Substitutions in a nanobody designed against a Prevotella DUF4248 protein

The target, a DUF4248 domain-containing protein from Prevotella (possibly one domain of it): MNDFEIRSYTKKDLALRYFPSATPHTAVNRLMSWICRCQPLTAALAKQGYRKTSKWFSAREVRLIVEYLGGP

The starting binder, a nanobody of 119 residues: EVQLVESGGGLVQAGGSLRLSCAASGFTFSNYAMYWYRQAPGKQRVVVASISSFGVTNYSNSVKGRFTISRDNAKNTVYLQMNSLKPEDTAVYYCARYTIAGGELYGHWGQGTQVTVSS

Folding the sequences together gives this model.
């Protein structure tokens, strides 16, 4: 059952939705690796003002991530 | 099953225009960003443009100002309007979407449509 909600998430929380069997550190690294390798997504996030140093994604950034990579 | 079918390619002279279409089926189109890629002879496939379901667009530097990506969610179709075409734009053009499956990024794209720009 897919009940994923588009809203803000910490990077850790979103990453664990994508990789629930991984440790939080591994999950975050993997998600960020997928984002960085997807140049169209990286560019779209930058246009929304995303910063790599943030600990969280806004709802709009989450929407971009799930549209470009697919939902968890 | 996910299907993406590109059309609208052909032979066009430099400075001309073409409009590519990509018909999508087998998934909820409005939940996905859509991409156009191209592959020139002897080169790697590269992204040309992308569009989110709510209108965020991005373009490679080589096509900015000349190409426009758009979509019609009611028709499950993504478009690429190509203006001011150059011989360097000659390539097979693919539309695509992505998902994560089994912990890996997995892309779906069609068979492509050939665009040939003569000088």
């Amino acid at each position: 059952m897919n009940d994923f909600e588009i809203r803000s998430y910490t990077k850790k929380d979103l990453a664990l939705r994508y990789f629930p069997s991984a440790t939080p550190h591994t999950a975050v690294n993997r998600l960020m690796s997928w984002i960085c390798r997807c140049q169209p997504l990286t560019a779209a996030l930058a246009k929304q003002g995303y910063r790599k140093t943030s600990k969280w994604f806004s709802a709009r950034e989450v929407r971009l991530i799930v549209e470009y990579l697919g939902g968890p | 099953e996910v299907q993406l079918v590109e059309s609208g390619g052909g032979l066009v002279q430099a400075g001309g225009s073409l409009r590519l279409s990509c018909a999508a089926s087998g998934f909820t189109f409005s939940n996905y960003a859509m991409y156009w890629y191209r592959q020139a002879p002897g080169k790697q496939r590269v992204v040309v443009a992308s569009i989110s379901s709510f209108g965020v667009t991005n373009y490679s530097n080589s096509v900015k100002g000349r190409f426009t990506i758009s979509r019609d969610n009611a028709k499950n179709t993504v478009y690429l309007q190509m203006n001011s075409l150059k011989p360097e734009d000659t390539a097979v053009y693919y539309c695509a979407r992505y998902t994560i499956a089994g912990g890996e990024l997995y892309g779906h794209w069609g068979q492509g449509t050939q665009v040939t720009v003569s000088s």

The site is mostly helical and includes target W34, R37 to P40, A43, A44, K47, R60, R63, L64 and E67 to G71, with C38, G70 and G71 lying in loops. The binder meets it mainly through its three variable loops, CDR1, CDR2 and CDR3. Residues are numbered sequentially along each chain, not by an antibody scheme.

Structures and outcomes alike are computed, not measured, with each effect reflecting how a model rates the interface. Each trial starts from the best design so far, the incumbent, and is compared with it.

Trial 1. Binder N58, in CDR2, rests against target A43 and K47 and hydrogen-bonds to K47. What does N58Y do?

Result: The substitution is predicted to improve binding and is carried forward. Y58 gives up K47, lies against target Q39, P40 and A43, and hydrogen-bonds to Q39, while binder S50 gains contact with P40. The ring probably covers this stretch of helix better while still offering a polar group.

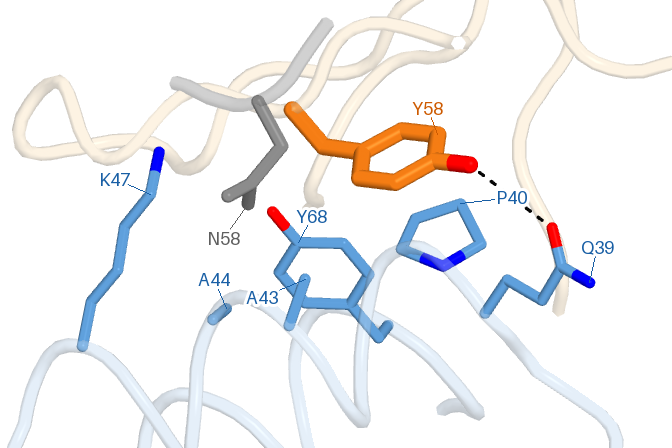
N58Y near target Q39, P40, A43 and K47, with the old side chain in gray, the new one in orange and target residues in blue. Only one of the repeated predictions is pictured each time, with dashes for its possible hydrogen bonds; some don't hold up in repeat predictions, and the text doesn't count them.

Trial 2. Binder E104, in CDR3, only grazes target W34. How does E104L fare?

Result: The variant underperforms in silico, so E104 stays. Leucine makes no more contact with W34 than glutamate does, and the contacts do not explain the loss.

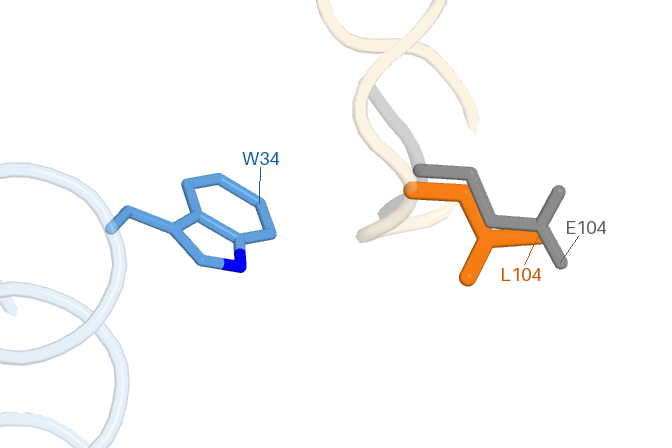
E104L beside target W34.

Trial 3. Binder Y58 covers target Q39, P40 and A43, with a hydrogen bond to Q39. What follows from Y58L?

Result: The modelled interaction gets much weaker, and Y58 is retained. The variant cannot be placed reliably on the target. Leucine has neither tyrosine's ring nor the hydrogen-bonding ability that tyrosine and asparagine share, which suggests that hydrophobicity alone is insufficient here.

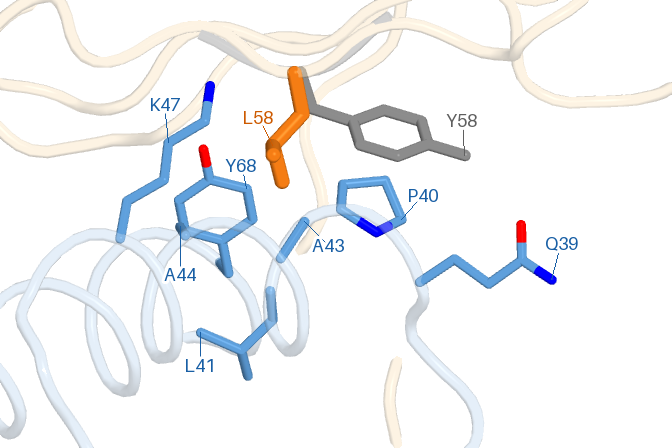
Y58L laid onto the incumbent's pose, near target Q39, P40 and A43.

Trial 4. Binder Y32, in CDR1, brushes target E67, while I100, in CDR3, sits against target Y18, W34 and L69. What happens with Y32H and I100D together?

Result: The pair is predicted to impair binding severely and is dropped. No dependable bound arrangement emerges. Placing a charged aspartate among hydrophobic side chains is a plausible cause, although its effect cannot be separated from that of Y32H.

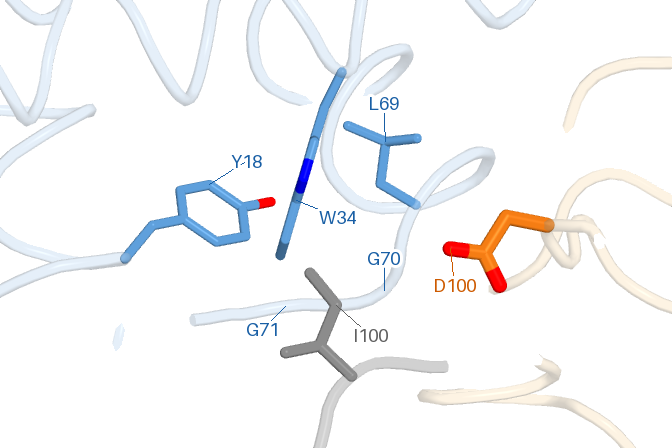
I100D laid onto the incumbent's pose, near target Y18, W34 and L69.

Trial 5. Binder A33, in CDR1, touches target E67 and Y68 and shares a backbone hydrogen bond with E67. Binder A101, in CDR3, has no lasting target contact. How do A33L and A101R fare together?

Result: The variant outperforms the incumbent in silico and replaces it. L33 still touches E67 and Y68, without the backbone bond. R101 lies against target W34 and hydrogen-bonds to the backbone of L69, G70 and G71. Arginine seems suited to this spot, since its long side chain can rest on a ring while donating hydrogen bonds to carbonyl oxygens.

The binder also shifts on the target. Its T99 now meets target Y68, L69 and G70, its Y35 loses contact with C38 and a bond to the Y68 backbone, and its S50 leaves P40. This trial alone cannot assign the gain to either substitution.

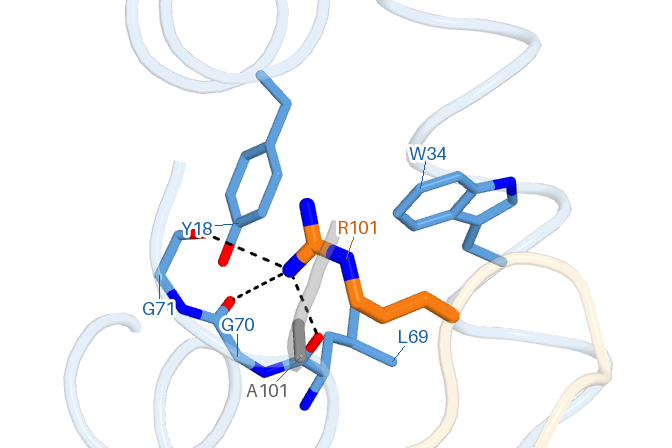
A101R near target W34, L69, G70 and G71, with the previous binder laid onto the new pose.

Trial 6. Binder Y35, in CDR1, leans on target P40 and Y68, and T99, in CDR3, on target Y68, L69 and G70. What is the effect of Y35I with T99A?

Result: Together they are predicted to weaken binding greatly, and neither is kept. I35 makes no consistent contact with the target, and A99 retains only L69. Both side chains are smaller, so lost packing is the likely cause, though the share of each is unknown.

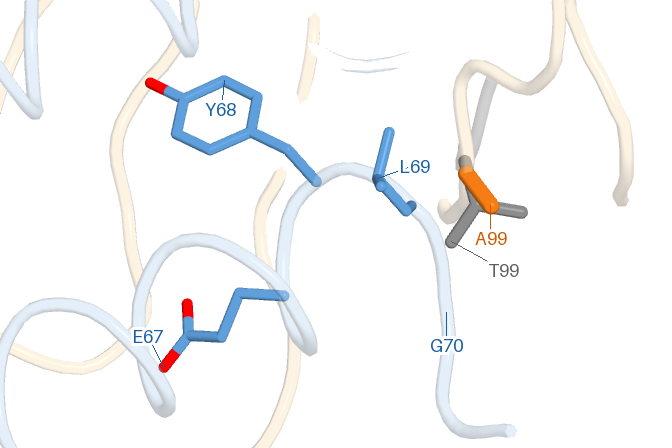
T99A beside target E67, Y68, L69 and G70.

Trial 7. Binder F54, in CDR2, lies against target R60, R63, L64 and E67. What does F54S do?

Result: The modelled interaction becomes far weaker, so F54 remains. The model finds no convincing placement for the variant. A phenyl ring can cover leucine and the nonpolar stems of arginine and glutamate, and serine is probably too small and polar to do so.

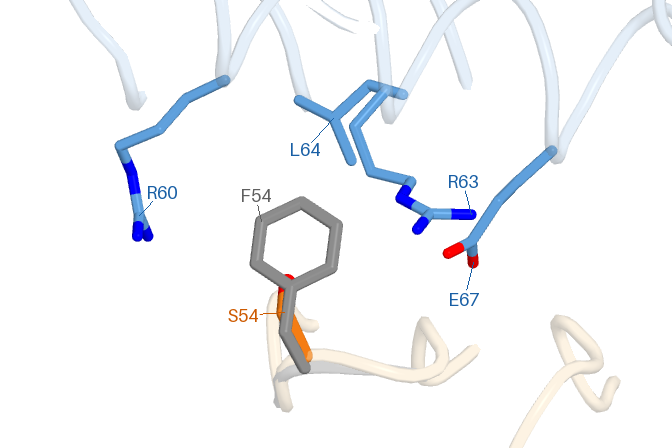
F54S laid onto the incumbent's pose, near target R60, R63, L64 and E67.

Trial 8. Binder T99 contacts target Y68, L69 and G70. How does T99Y compare?

Result: Predicted binding is essentially unchanged, and the incumbent keeps T99. Y99 touches L69 and G70 but not Y68. Binder V56 gains contact with target A44, while binder R101 loses its bond to the G70 backbone. The position appears to have room for a ring, with gains and losses roughly cancelling.

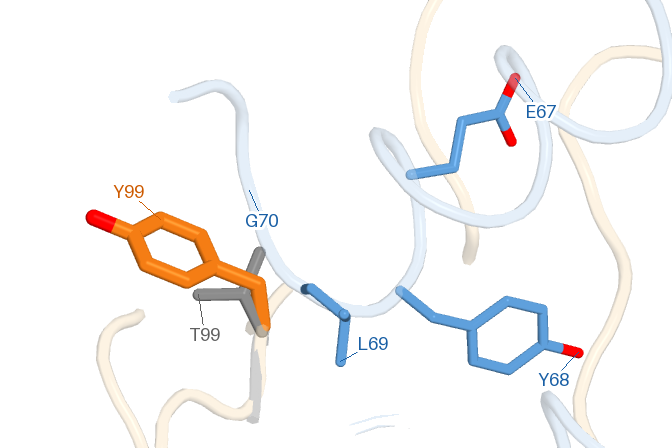
T99Y beside target E67, Y68, L69 and G70.

Trial 9. In CDR1, binder L33 touches target E67 and Y68, and binder Y35 touches target P40 and Y68. What comes of L33W with Y35W?

Result: The variant underperforms by a wide margin in silico and is set aside. Its position on the target is uncertain. Two bulky indole rings may crowd the space around Y68, but either substitution could be responsible.

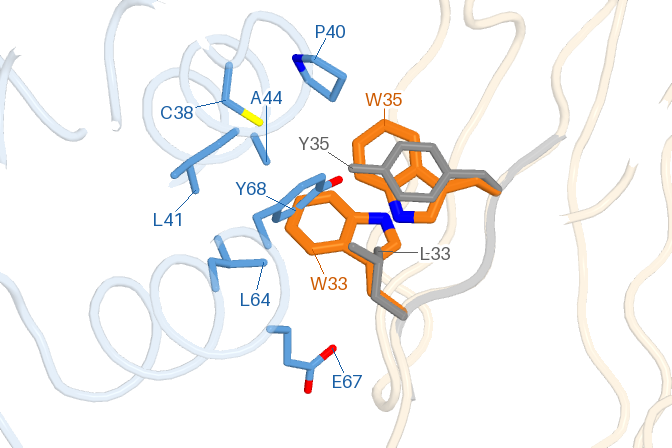
L33W and Y35W laid onto the incumbent's pose, near target P40, E67 and Y68.

Trial 10. Binder F54 covers target R60, R63, L64 and E67, whereas Y98, in CDR3, makes only glancing contact with target E67 and Y68. What do F54Y and Y98E do together?

Result: They are predicted to impair binding greatly, and the incumbent stands. There is no trustworthy complex to inspect. The added hydroxyl may fit poorly at position 54, or glutamate at 98 may repel E67 or remove a ring that supports CDR3. The trial does not distinguish these possibilities.

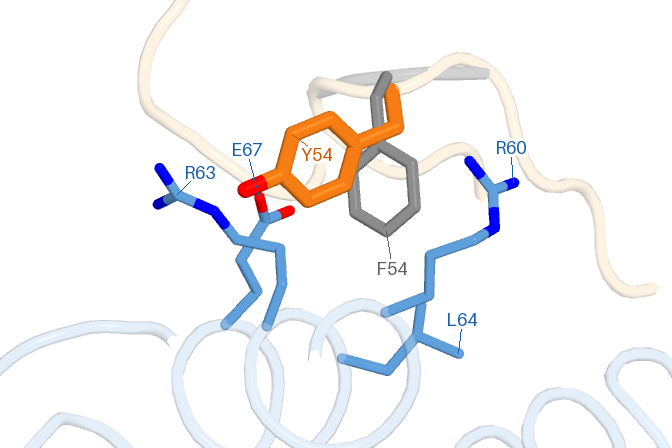
F54Y laid onto the incumbent's pose, near target R60, R63, L64 and E67.

Trial 11. Binder S50, in CDR2, touches target Y68 and hydrogen-bonds to it. What is the effect of S50I?

Result: The modelled interaction weakens sharply, so S50 is kept. The variant has no well-defined position on the target. Isoleucine removes the hydroxyl and adds branched bulk, probably where Y68 leaves little room.

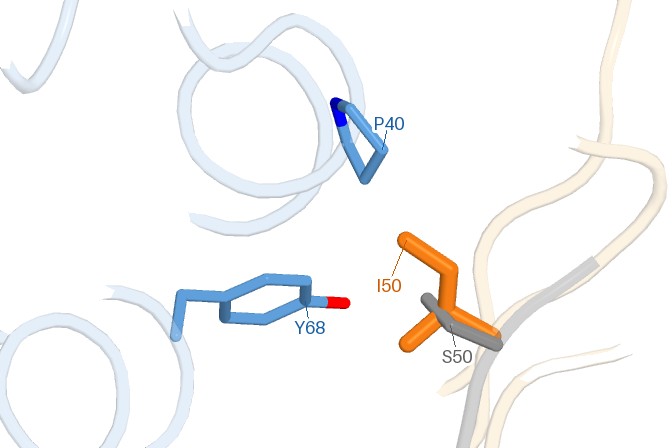
S50I laid onto the incumbent's pose, near target P40 and Y68.

Trial 12. Binder R101 rests on target W34 and bonds to the backbone of L69, G70 and G71. What happens with R101A?

Result: The return to alanine is predicted to weaken binding greatly, and R101 stays. The binder no longer docks convincingly. Because L33 is still present, this trial isolates the arginine and suggests that its contacts anchor the shifted arrangement. Whether L33 adds anything alongside it remains open.

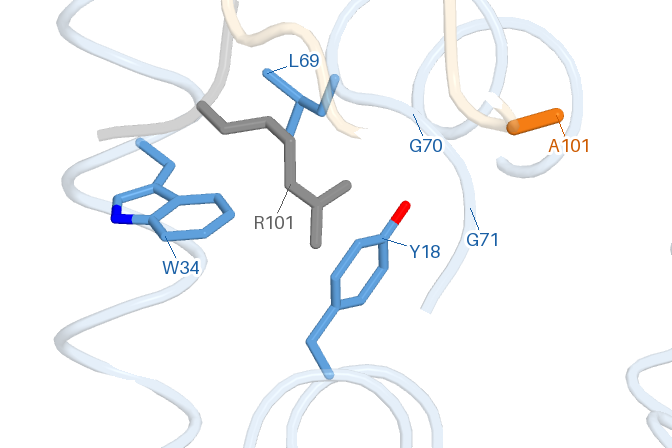
R101A laid onto the incumbent's pose, near target W34, L69, G70 and G71.

Trial 13. In the incumbent, binder I100 now touches target C38 and shares a backbone hydrogen bond with target Y68. How does I100V fare?

Result: The substitution is predicted to strengthen binding, and the variant becomes the incumbent. V100 keeps the same contacts, and binder V56 gains contact with target A44. Valine is hydrophobic and branched like isoleucine but one carbon smaller, which may let the binder settle more closely. The contacts at position 100 do not themselves explain the gain.

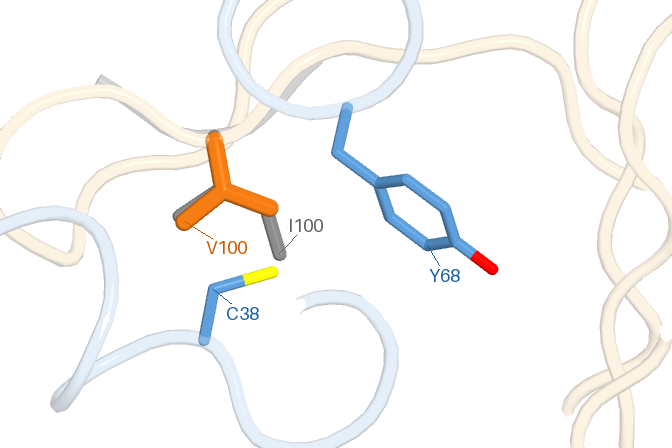
I100V beside target C38 and Y68.

Trial 14. Binder Y58 still lies over target Q39, P40 and A43, though now without its hydrogen bond. What does Y58D do?

Result: In silico the variant underperforms heavily, and Y58 remains. No reliable binding geometry is found. Aspartate is short and costly to strip of water, so it probably cannot replace the ring's broad contact.

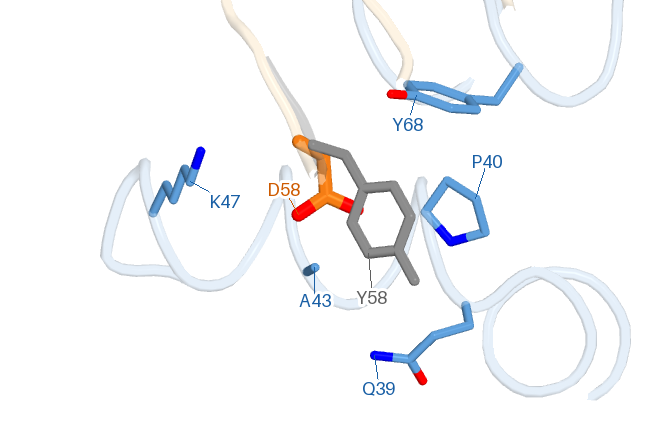
Y58D laid onto the incumbent's pose, near target Q39, P40 and A43.

Trial 15. Binder G102, in CDR3, hydrogen-bonds through its backbone to target R37. What follows from G102V?

Result: The change is predicted to impair binding severely and is not adopted. The model cannot settle where the binder sits. Glycine allows backbone angles that valine resists, so the substitution may distort the loop next to R101, or the side chain may simply not fit.

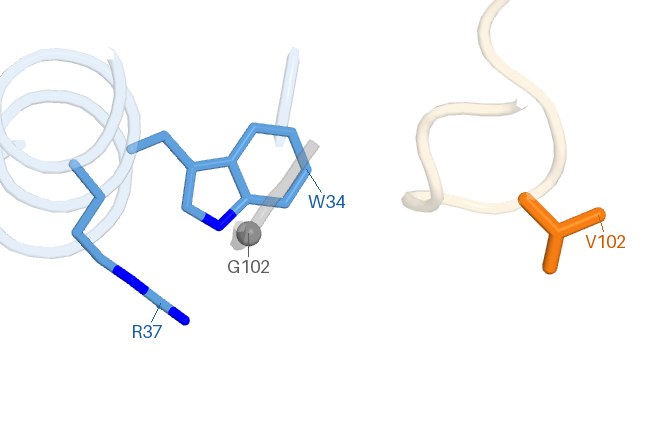
G102V laid onto the incumbent's pose, near target W34 and R37.

Trial 16. Binder F54 contacts target R60, R63, L64 and E67. How does F54Q compare?

Result: The modelled interaction gets much weaker, and F54 is retained. The variant's placement is too uncertain to yield contacts. Glutamine is longer than serine and could in principle hydrogen-bond to the charged residues here, so the loss suggests that this patch favors a flat, nonpolar surface.

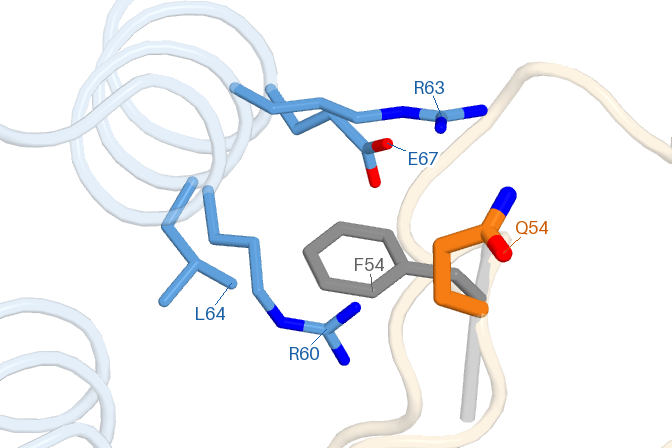
F54Q laid onto the incumbent's pose, near target R60, R63, L64 and E67.

The best design overall carries A33L, N58Y, I100V and A101R. It far outperforms the starting nanobody in silico, and its interface is predicted with moderate confidence.

Its sequence: EVQLVESGGGLVQAGGSLRLSCAASGFTFSNYLMYWYRQAPGKQRVVVASISSFGVTYYSNSVKGRFTISRDNAKNTVYLQMNSLKPEDTAVYYCARYTVRGGELYGHWGQGTQVTVSS

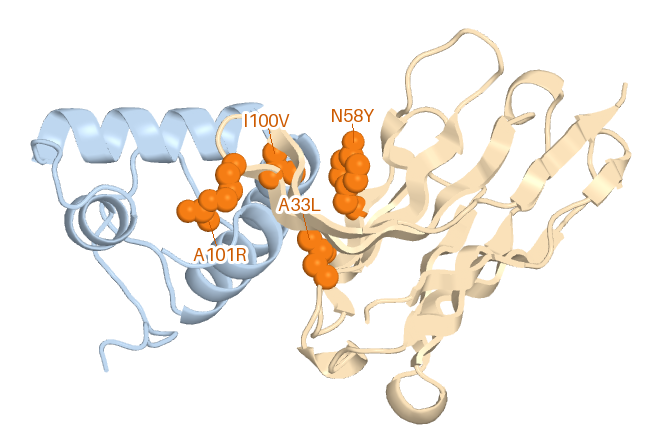
The whole final complex, with the target in pale blue, the binder in pale orange and the side chains that differ from the start as orange spheres.

Against this target, the predictions favor a binder with aromatic rings in CDR2: phenylalanine at 54 against target R60, R63, L64 and E67, and tyrosine at 58 over target Q39, P40 and A43. In CDR3 they favor a compact hydrophobic valine at 100 beside target C38, arginine at 101 to reach target W34 and the backbone of L69 to G71, and glycine at 102 beside target R37. Target Y68 is surrounded by binder L33, Y35, S50 and T99, of which position 50 appears to need a small hydrogen-bonding side chain and position 99 tolerates tyrosine. Binder S53 and T57 add hydrogen bonds to target E67 and K47, respectively, but are untested.

The predictions argue against serine or glutamine at 54, leucine or aspartate at 58, branched bulk at 50 or 102, alanine at 101 alongside L33, and leucine at 104. They also disfavor Y32H with I100D, Y35I with T99A, L33W with Y35W, and F54Y with Y98E, although those warnings apply only to the pairs.